The target, a ParB-like nuclease family protein from Actinoplanes: MTVRRMPLTEVLAAFRPAFGGVTWKRAIPGILADPDSAQVVELLRAELVLHGGFAEPILVDPGAREILDGMHRIAAAVLTEHDALDLTDTEADLPEKRLVLATLGVAAMSSGAVDRLARALRSFPLAGGWTTCGMLFPGDDQVSGWWRCPPGQDTTLGAELVVRATRAGVPVSLISITGVDEPDEPE

The starting design, an 88-residue minibinder: MSLQEILRQAPRMTPGELADALKEEFKGMEDEEEARAQIEKLLESLGESDKGFSDRKMVLHALLHVAVERRESRAVRETLRRKVRRYL

Co-folded model of the target and the binder:
Amino acid sequence: MTVRRMPLTEVLAAFRPAFGGVTWKRAIPGILADPDSAQVVELLRAELVLHGGFAEPILVDPGAREILDGMHRIAAAVLTEHDALDLTDTEADLPEKRLVLATLGVAAMSSGAVDRLARALRSFPLAGGWTTCGMLFPGDDQVSGWWRCPPGQDTTLGAELVVRATRAGVPVSLISITGVDEPDEPE
Amino acid sequence: MSLQEILRQAPRMTPGELADALKEEFKGMEDEEEARAQIEKLLESLGESDKGFSDRKMVLHALLHVAVERRESRAVRETLRRKVRRYL
């Protein structure tokens, strides 16, 4: 199947939210009640206003009638009253991205620092596409998180994390970046 | 605290607290097959639960974080990666 454009009302009627057993009327407020997800939705609403659409199609499973990738984008489209979305049931129609663990050293660790980092580093554009972190995990003098990273962008991601953290008033150092999909190298 | 109790308590935890609780529980599971079975059981329980978007997202991300730190098999990490994707 190729990428196709579908009216938003038809998308909501044809597909269920990603966490089954709920309606879109429940799912979207549930997304917005999560502060990190609400921030991503707001950025995506701005993208819709600026560009009239998203760079990537929504990934769906027509057989299961489920959204596989694009819950935040659908929420943004609903809130913006956008007319239609591009869909695909084929992962090859999407840019290849890796789920990447990045670990940042934080000299002045505090709960306020973690909150600022979460807001600053949640989601931003890279060459080859948008990157998004679902959650930060604080440690003693470091935080880690998982970003969807376009291929070949690990160095750029690392640099952007440092720059954005500095702009947020929480200077960090890049300790490591490790791909989840890579073979495990236990050394 | 058992994995089922951790799942029940997760809405009252920070991501760091949840990851620490999961790490501690898995620390006593040196058998790779036992750990895998418990992860699969936890995923089934989460899927059958009435938890909302935020709680499901937090549990899945914390579990992926722990699974990578424990160097769980590629199959386990891939399964978790795919589930996490639905919340990104």

The site combined nonpolar target side chains, including Phe19, Met135, Phe137 and Trp146, with acidic ones such as Asp34, Glu66 and Asp69. The binder met them mainly through helices 4 and 5, with helix 2 reaching Met135 and Phe137. Every structure and binding effect described here was computed rather than measured.

## Step 1: L88V

The binder's last residue, Leu88, lay against target Arg148 and hydrogen-bonded through its backbone to target His72. Binding under L88V was predicted to be preserved, and leucine stayed.

Valine kept both contacts and added target Thr132, while binder His65 gained a hydrogen bond to target Ser144. A shorter nonpolar side chain apparently sufficed here.

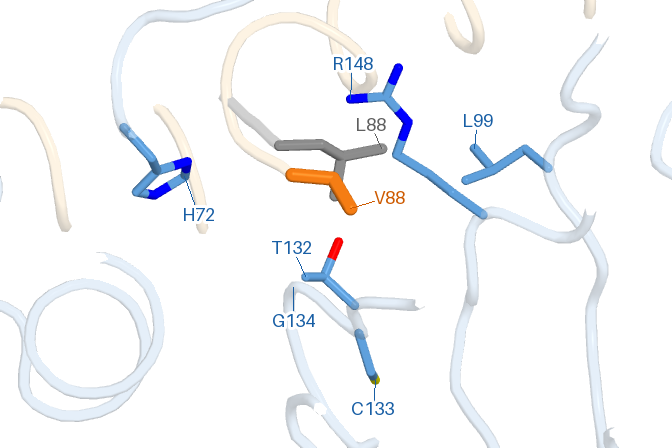
L88V, with the old side chain gray, the new one orange, and target residues including His72, Thr132 and Arg148 blue. Each close-up shows one of several predicted models, with close polar atoms joined by dashes; the text goes by what most predictions agree on, which may be fewer bonds.

## Step 2: R56Y

Arg56, in binder helix 4, rested on target Phe19. Once R56Y was made, the binder was expected to grip more loosely than the best design so far, and the mutation was dropped.

Tyrosine still touched Phe19. Elsewhere, binder Leu88 reached target Leu99 but lost its His72 bond, and binder Arg85 stopped packing against target Asp69. The ring may have unsettled the binder's C-terminal end.

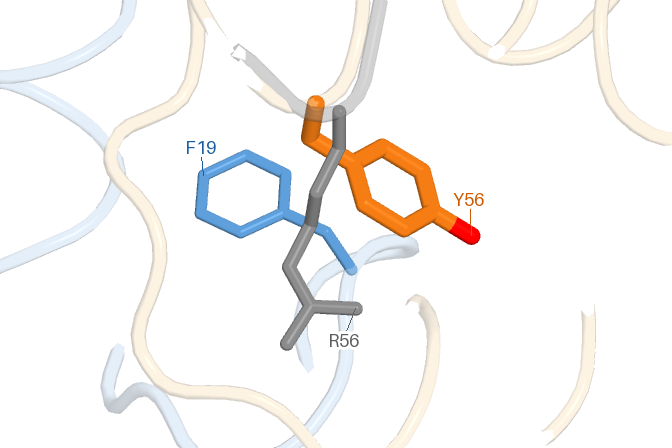
R56Y beside target Phe19.

## Step 3: R81A

Arg81, in binder helix 5, lay against target Leu99 and Val180. The computed effect of R81A was favorable for binding, making this the best design so far.

Alanine kept only the Val180 contact. The arginine had formed no salt bridge with the target, so removing a bulky charge from beside nonpolar residues may have helped.

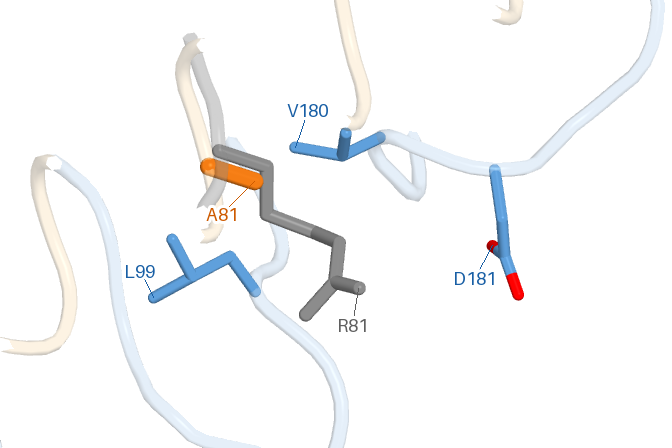
R81A with target Leu99, Val180 and Asp181.

## Step 4: L88V

With Ala81 in place, binder Leu88 touched target Leu99 as well as Arg148, and still bonded to His72. Binding under L88V was predicted to be impaired, so leucine was retained.

Valine met target Thr132 and Arg148 but lost both Leu99 and the His72 bond. In this background, leucine's longer reach may have helped to seat the chain end.

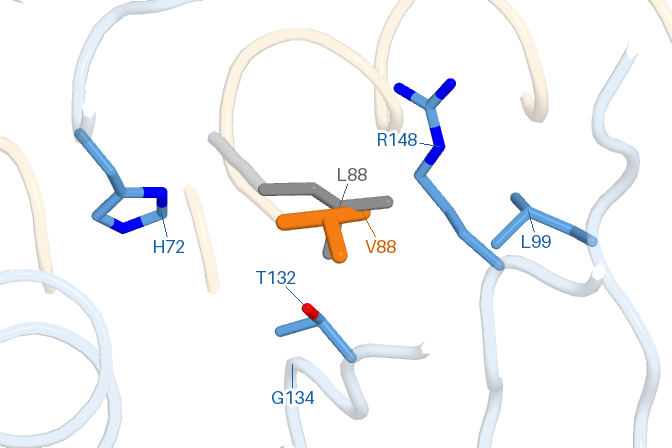
L88V with target His72, Leu99, Thr132 and Arg148.

## Step 5: F53R

Phe53, in binder helix 4, nestled against target Phe19, Gly30 and Ile31. With F53R, the binder was expected to hold far more loosely than the best design so far, and phenylalanine stayed.

The variant could not be placed reliably on the target. A charged side chain probably suited this nonpolar patch much less than an aromatic ring did.

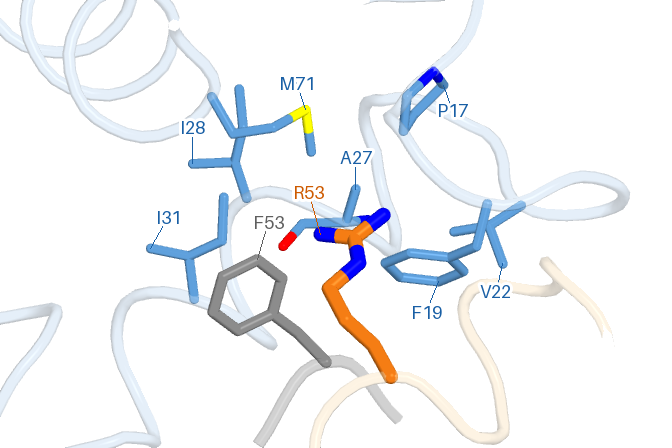
F53R laid onto the earlier design's pose, with target residues including Phe19, Ile31 and Met71.

## Step 6: K57E

Lys57, in binder helix 4, formed a salt bridge with target Asp34, hydrogen-bonded to Ser37 and the Gly134 backbone, and leaned on Gly134 and Met135. The predicted effect of K57E was strongly unfavorable for binding, and it was discarded.

The modelled complex was too uncertain to assign contacts. Glutamate would likely repel Asp34, and it could not donate lysine's hydrogen bonds.

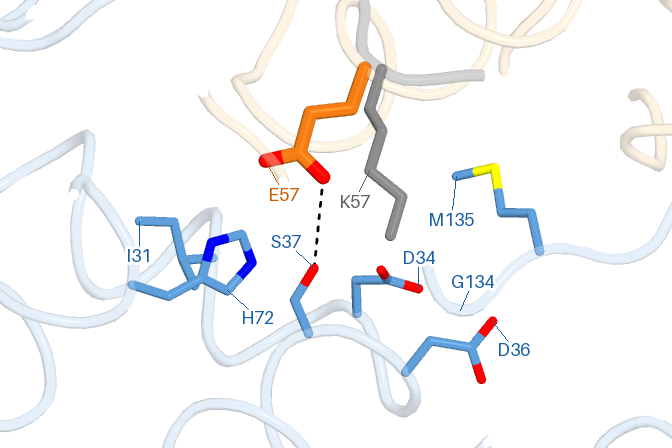
K57E with target Asp34, Ser37, Gly134 and Met135.

## Step 7: A19L

Ala19, in binder helix 2, touched target Phe137. Modelled binding under A19L was improved, and the mutation joined R81A in the best design so far.

Leucine met the same ring, perhaps covering it more fully. Binder His61 also gained packing and a backbone hydrogen bond with target Trp146, and binder His65 bonded to target Ser144, so better seating of helix 4 may have contributed.

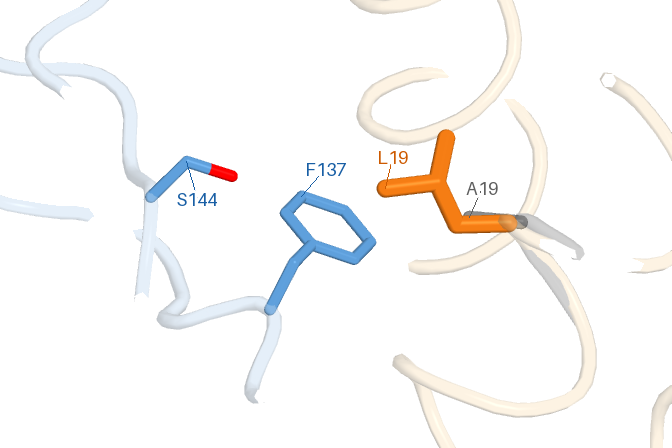
A19L with target Phe137 and Ser144.

## Step 8: R77F and R86H

In binder helix 5, Arg77 bonded to the backbone of target Val180 and Glu182 and formed a salt bridge with Asp184. Binder Arg86 paired with target Glu66 and touched Leu68. Once R77F and R86H were made, the predicted grip was far looser than that of the best design so far, and neither was kept.

Phe77 merely rested on Val180, and His86 on Leu68, while helix 4 lost some packing on target Gly134 and Val180. Losing the salt bridges and hydrogen bonds probably hurt, though neither mutation was tested alone.

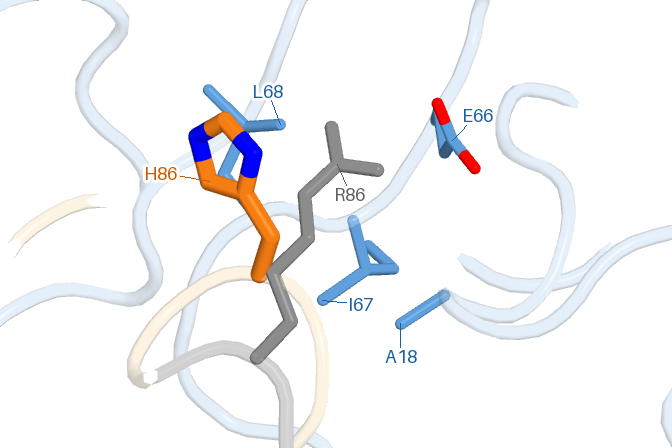
R86H with target Ala18, Glu66, Ile67 and Leu68.

## Step 9: S54R and S73P

Ser54, in binder helix 4, touched and hydrogen-bonded to target Asp34, while Ser73, in a binder loop, grazed target Asp184. The computed effect of S54R with S73P was favorable for binding, and both were carried forward.

Arg54 lay against Asp34 without a hydrogen bond or salt bridge, and Pro73 still only grazed Asp184. Binder Arg74 gained a backbone hydrogen bond to Asp184, although helix 4 shed some packing on target Gly134, Met135 and Phe137. Arginine may have complemented the nearby negative charge, or proline may have stiffened the loop; their contributions could not be separated.

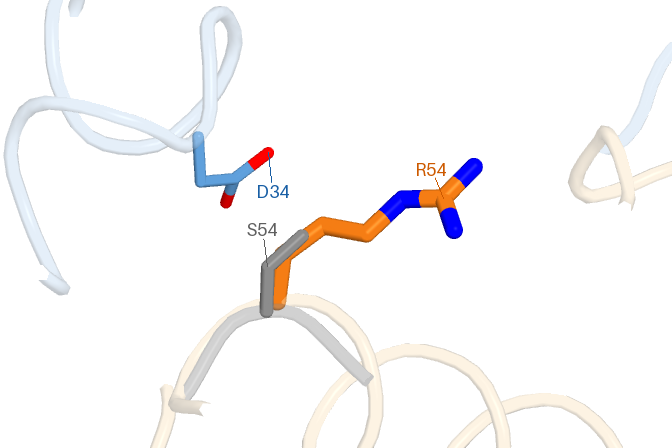
S54R beside target Asp34.

## Step 10: L88V

Binder Leu88 now touched target Arg148 and bonded to His72, without reaching Leu99. Binding under L88V was predicted to be preserved, and leucine remained.

Valine kept Arg148 but lost the His72 bond, suggesting that this bond alone mattered little. The mutation had carried a cost only in step 4, when it also removed contact with Leu99.

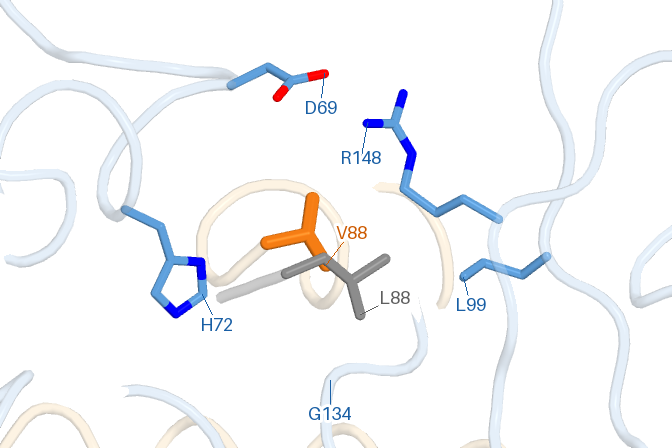
L88V with target His72, Leu99 and Arg148.

## Step 11: L88F

The same binder leucine, with its contacts to target His72 and Arg148, was next replaced by phenylalanine. With L88F, the binder was expected to grip about as tightly as the best design so far, which stood unchanged.

Phe88 kept those contacts and spread onto target Leu99, Thr131, Thr132, Cys133 and Trp146. Binder Lys57 shifted its hydrogen bond from the target's Gly134 backbone to that of Cys133, and binder Val68 left target Trp146 and Val180. Gains and losses may have cancelled.

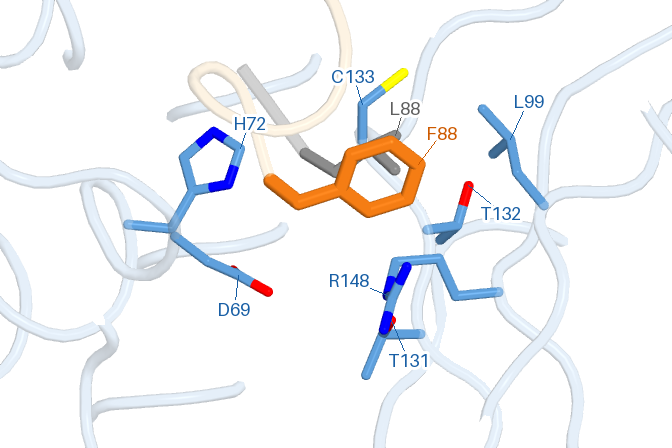
L88F with target His72, Leu99, Thr131, Thr132, Cys133 and Arg148.

## Step 12: R71K

Arg71, in a binder loop, brushed target Glu185 and Pro186. The modelled effect of R71K was neutral for binding, and it was not adopted.

Lysine settled against Glu185. Exchanging one positive side chain for another at the rim probably changed little.

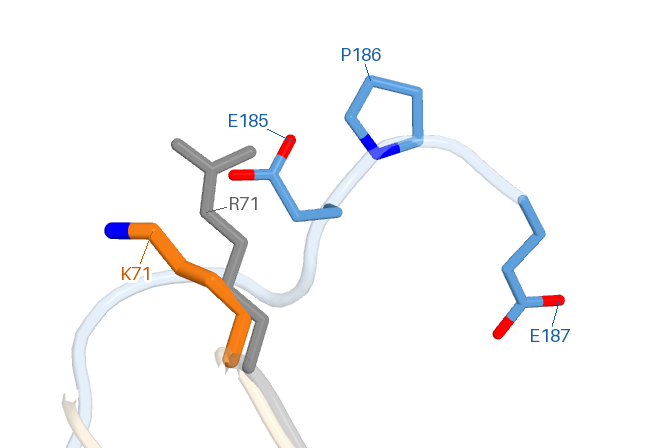
R71K with target Glu185, Pro186 and Glu187.

## Step 13: E72Y

Glu72, in the same binder loop, made only glancing contact with target Asp184. Predicted binding under E72Y was preserved, and glutamate stayed.

Tyrosine scarcely reached Asp184 either, though binder His65 regained contact with target Phe137. The position seemed too peripheral to matter much.

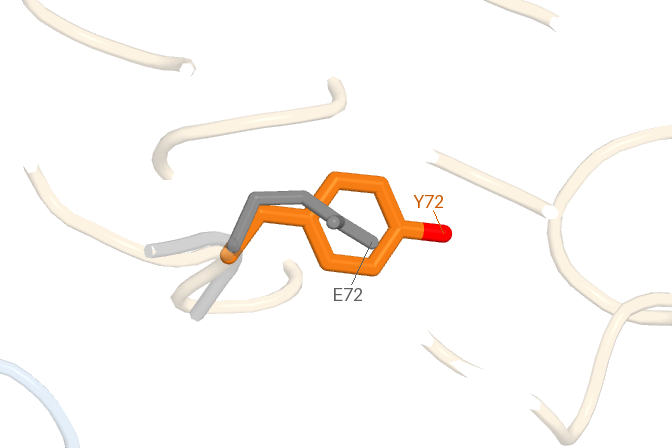
E72Y, with no target residue close enough to be drawn.

## Step 14: G16R

Gly16, in binder helix 2, skimmed target Phe137 and Pro138. Once G16R was made, the computed grip roughly matched that of the best design so far, so glycine remained.

Arginine stretched along target Pro138, Gly139 and Asp140, forming a salt bridge with the last. The cost of ordering and partly dehydrating a flexible side chain may have offset these contacts.

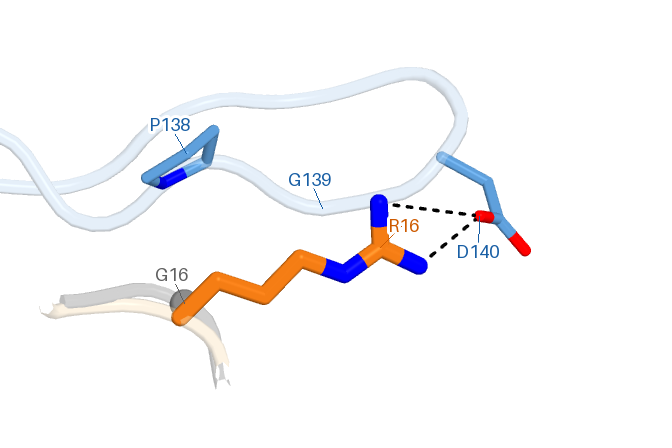
G16R with target Pro138, Gly139 and Asp140.

## Step 15: F53W

Binder Phe53 sat against target Phe19 and Ile31. The predicted effect of F53W was neutral for binding, and phenylalanine was kept.

Tryptophan retained those contacts, added target Gly30, Met71 and His72, and hydrogen-bonded to Ser37. The patch apparently accepted either aromatic residue, but the contacts did not explain why the larger brought no benefit.

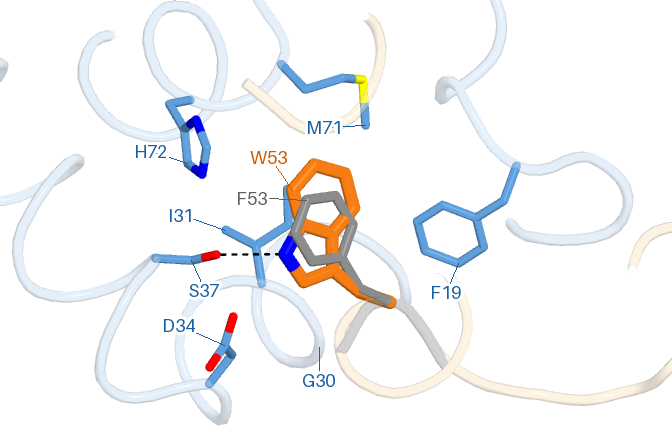
F53W with target Phe19, Gly30, Ile31, Ser37, Met71 and His72.

## The final design

The best design overall carried A19L, S54R, S73P and R81A, and its predicted binding ranked far above the start's, with a confidently modelled interface.

Its sequence: MSLQEILRQAPRMTPGELLDALKEEFKGMEDEEEARAQIEKLLESLGESDKGFRDRKMVLHALLHVAVERREPRAVRETLARKVRRYL

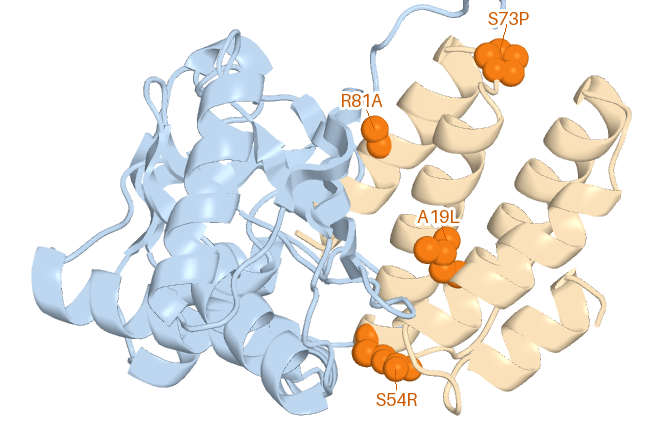
The whole final complex, with the target pale blue, the binder pale orange, and side chains that differ from the start as orange spheres.

## What this target wants

The predictions favored an aromatic residue at binder position 53, against target Phe19 and Ile31, and lysine at 57, facing target Asp34. They preferred leucine to alanine at 19, over target Phe137, and alanine to arginine at 81. They also favored arginines at 77 and 86, near target Asp184 and Glu66, and binder Arg54 with Pro73, though each pair was judged only as a unit.

Nothing tried at binder positions 16, 71, 72 or 88 improved predicted binding, even when it added contacts, and leucine was more dependable than valine at 88. The predictions argued against tyrosine at 56 and, most strongly, against arginine at 53, glutamate at 57, and replacing Arg77 and Arg86 together with phenylalanine and histidine.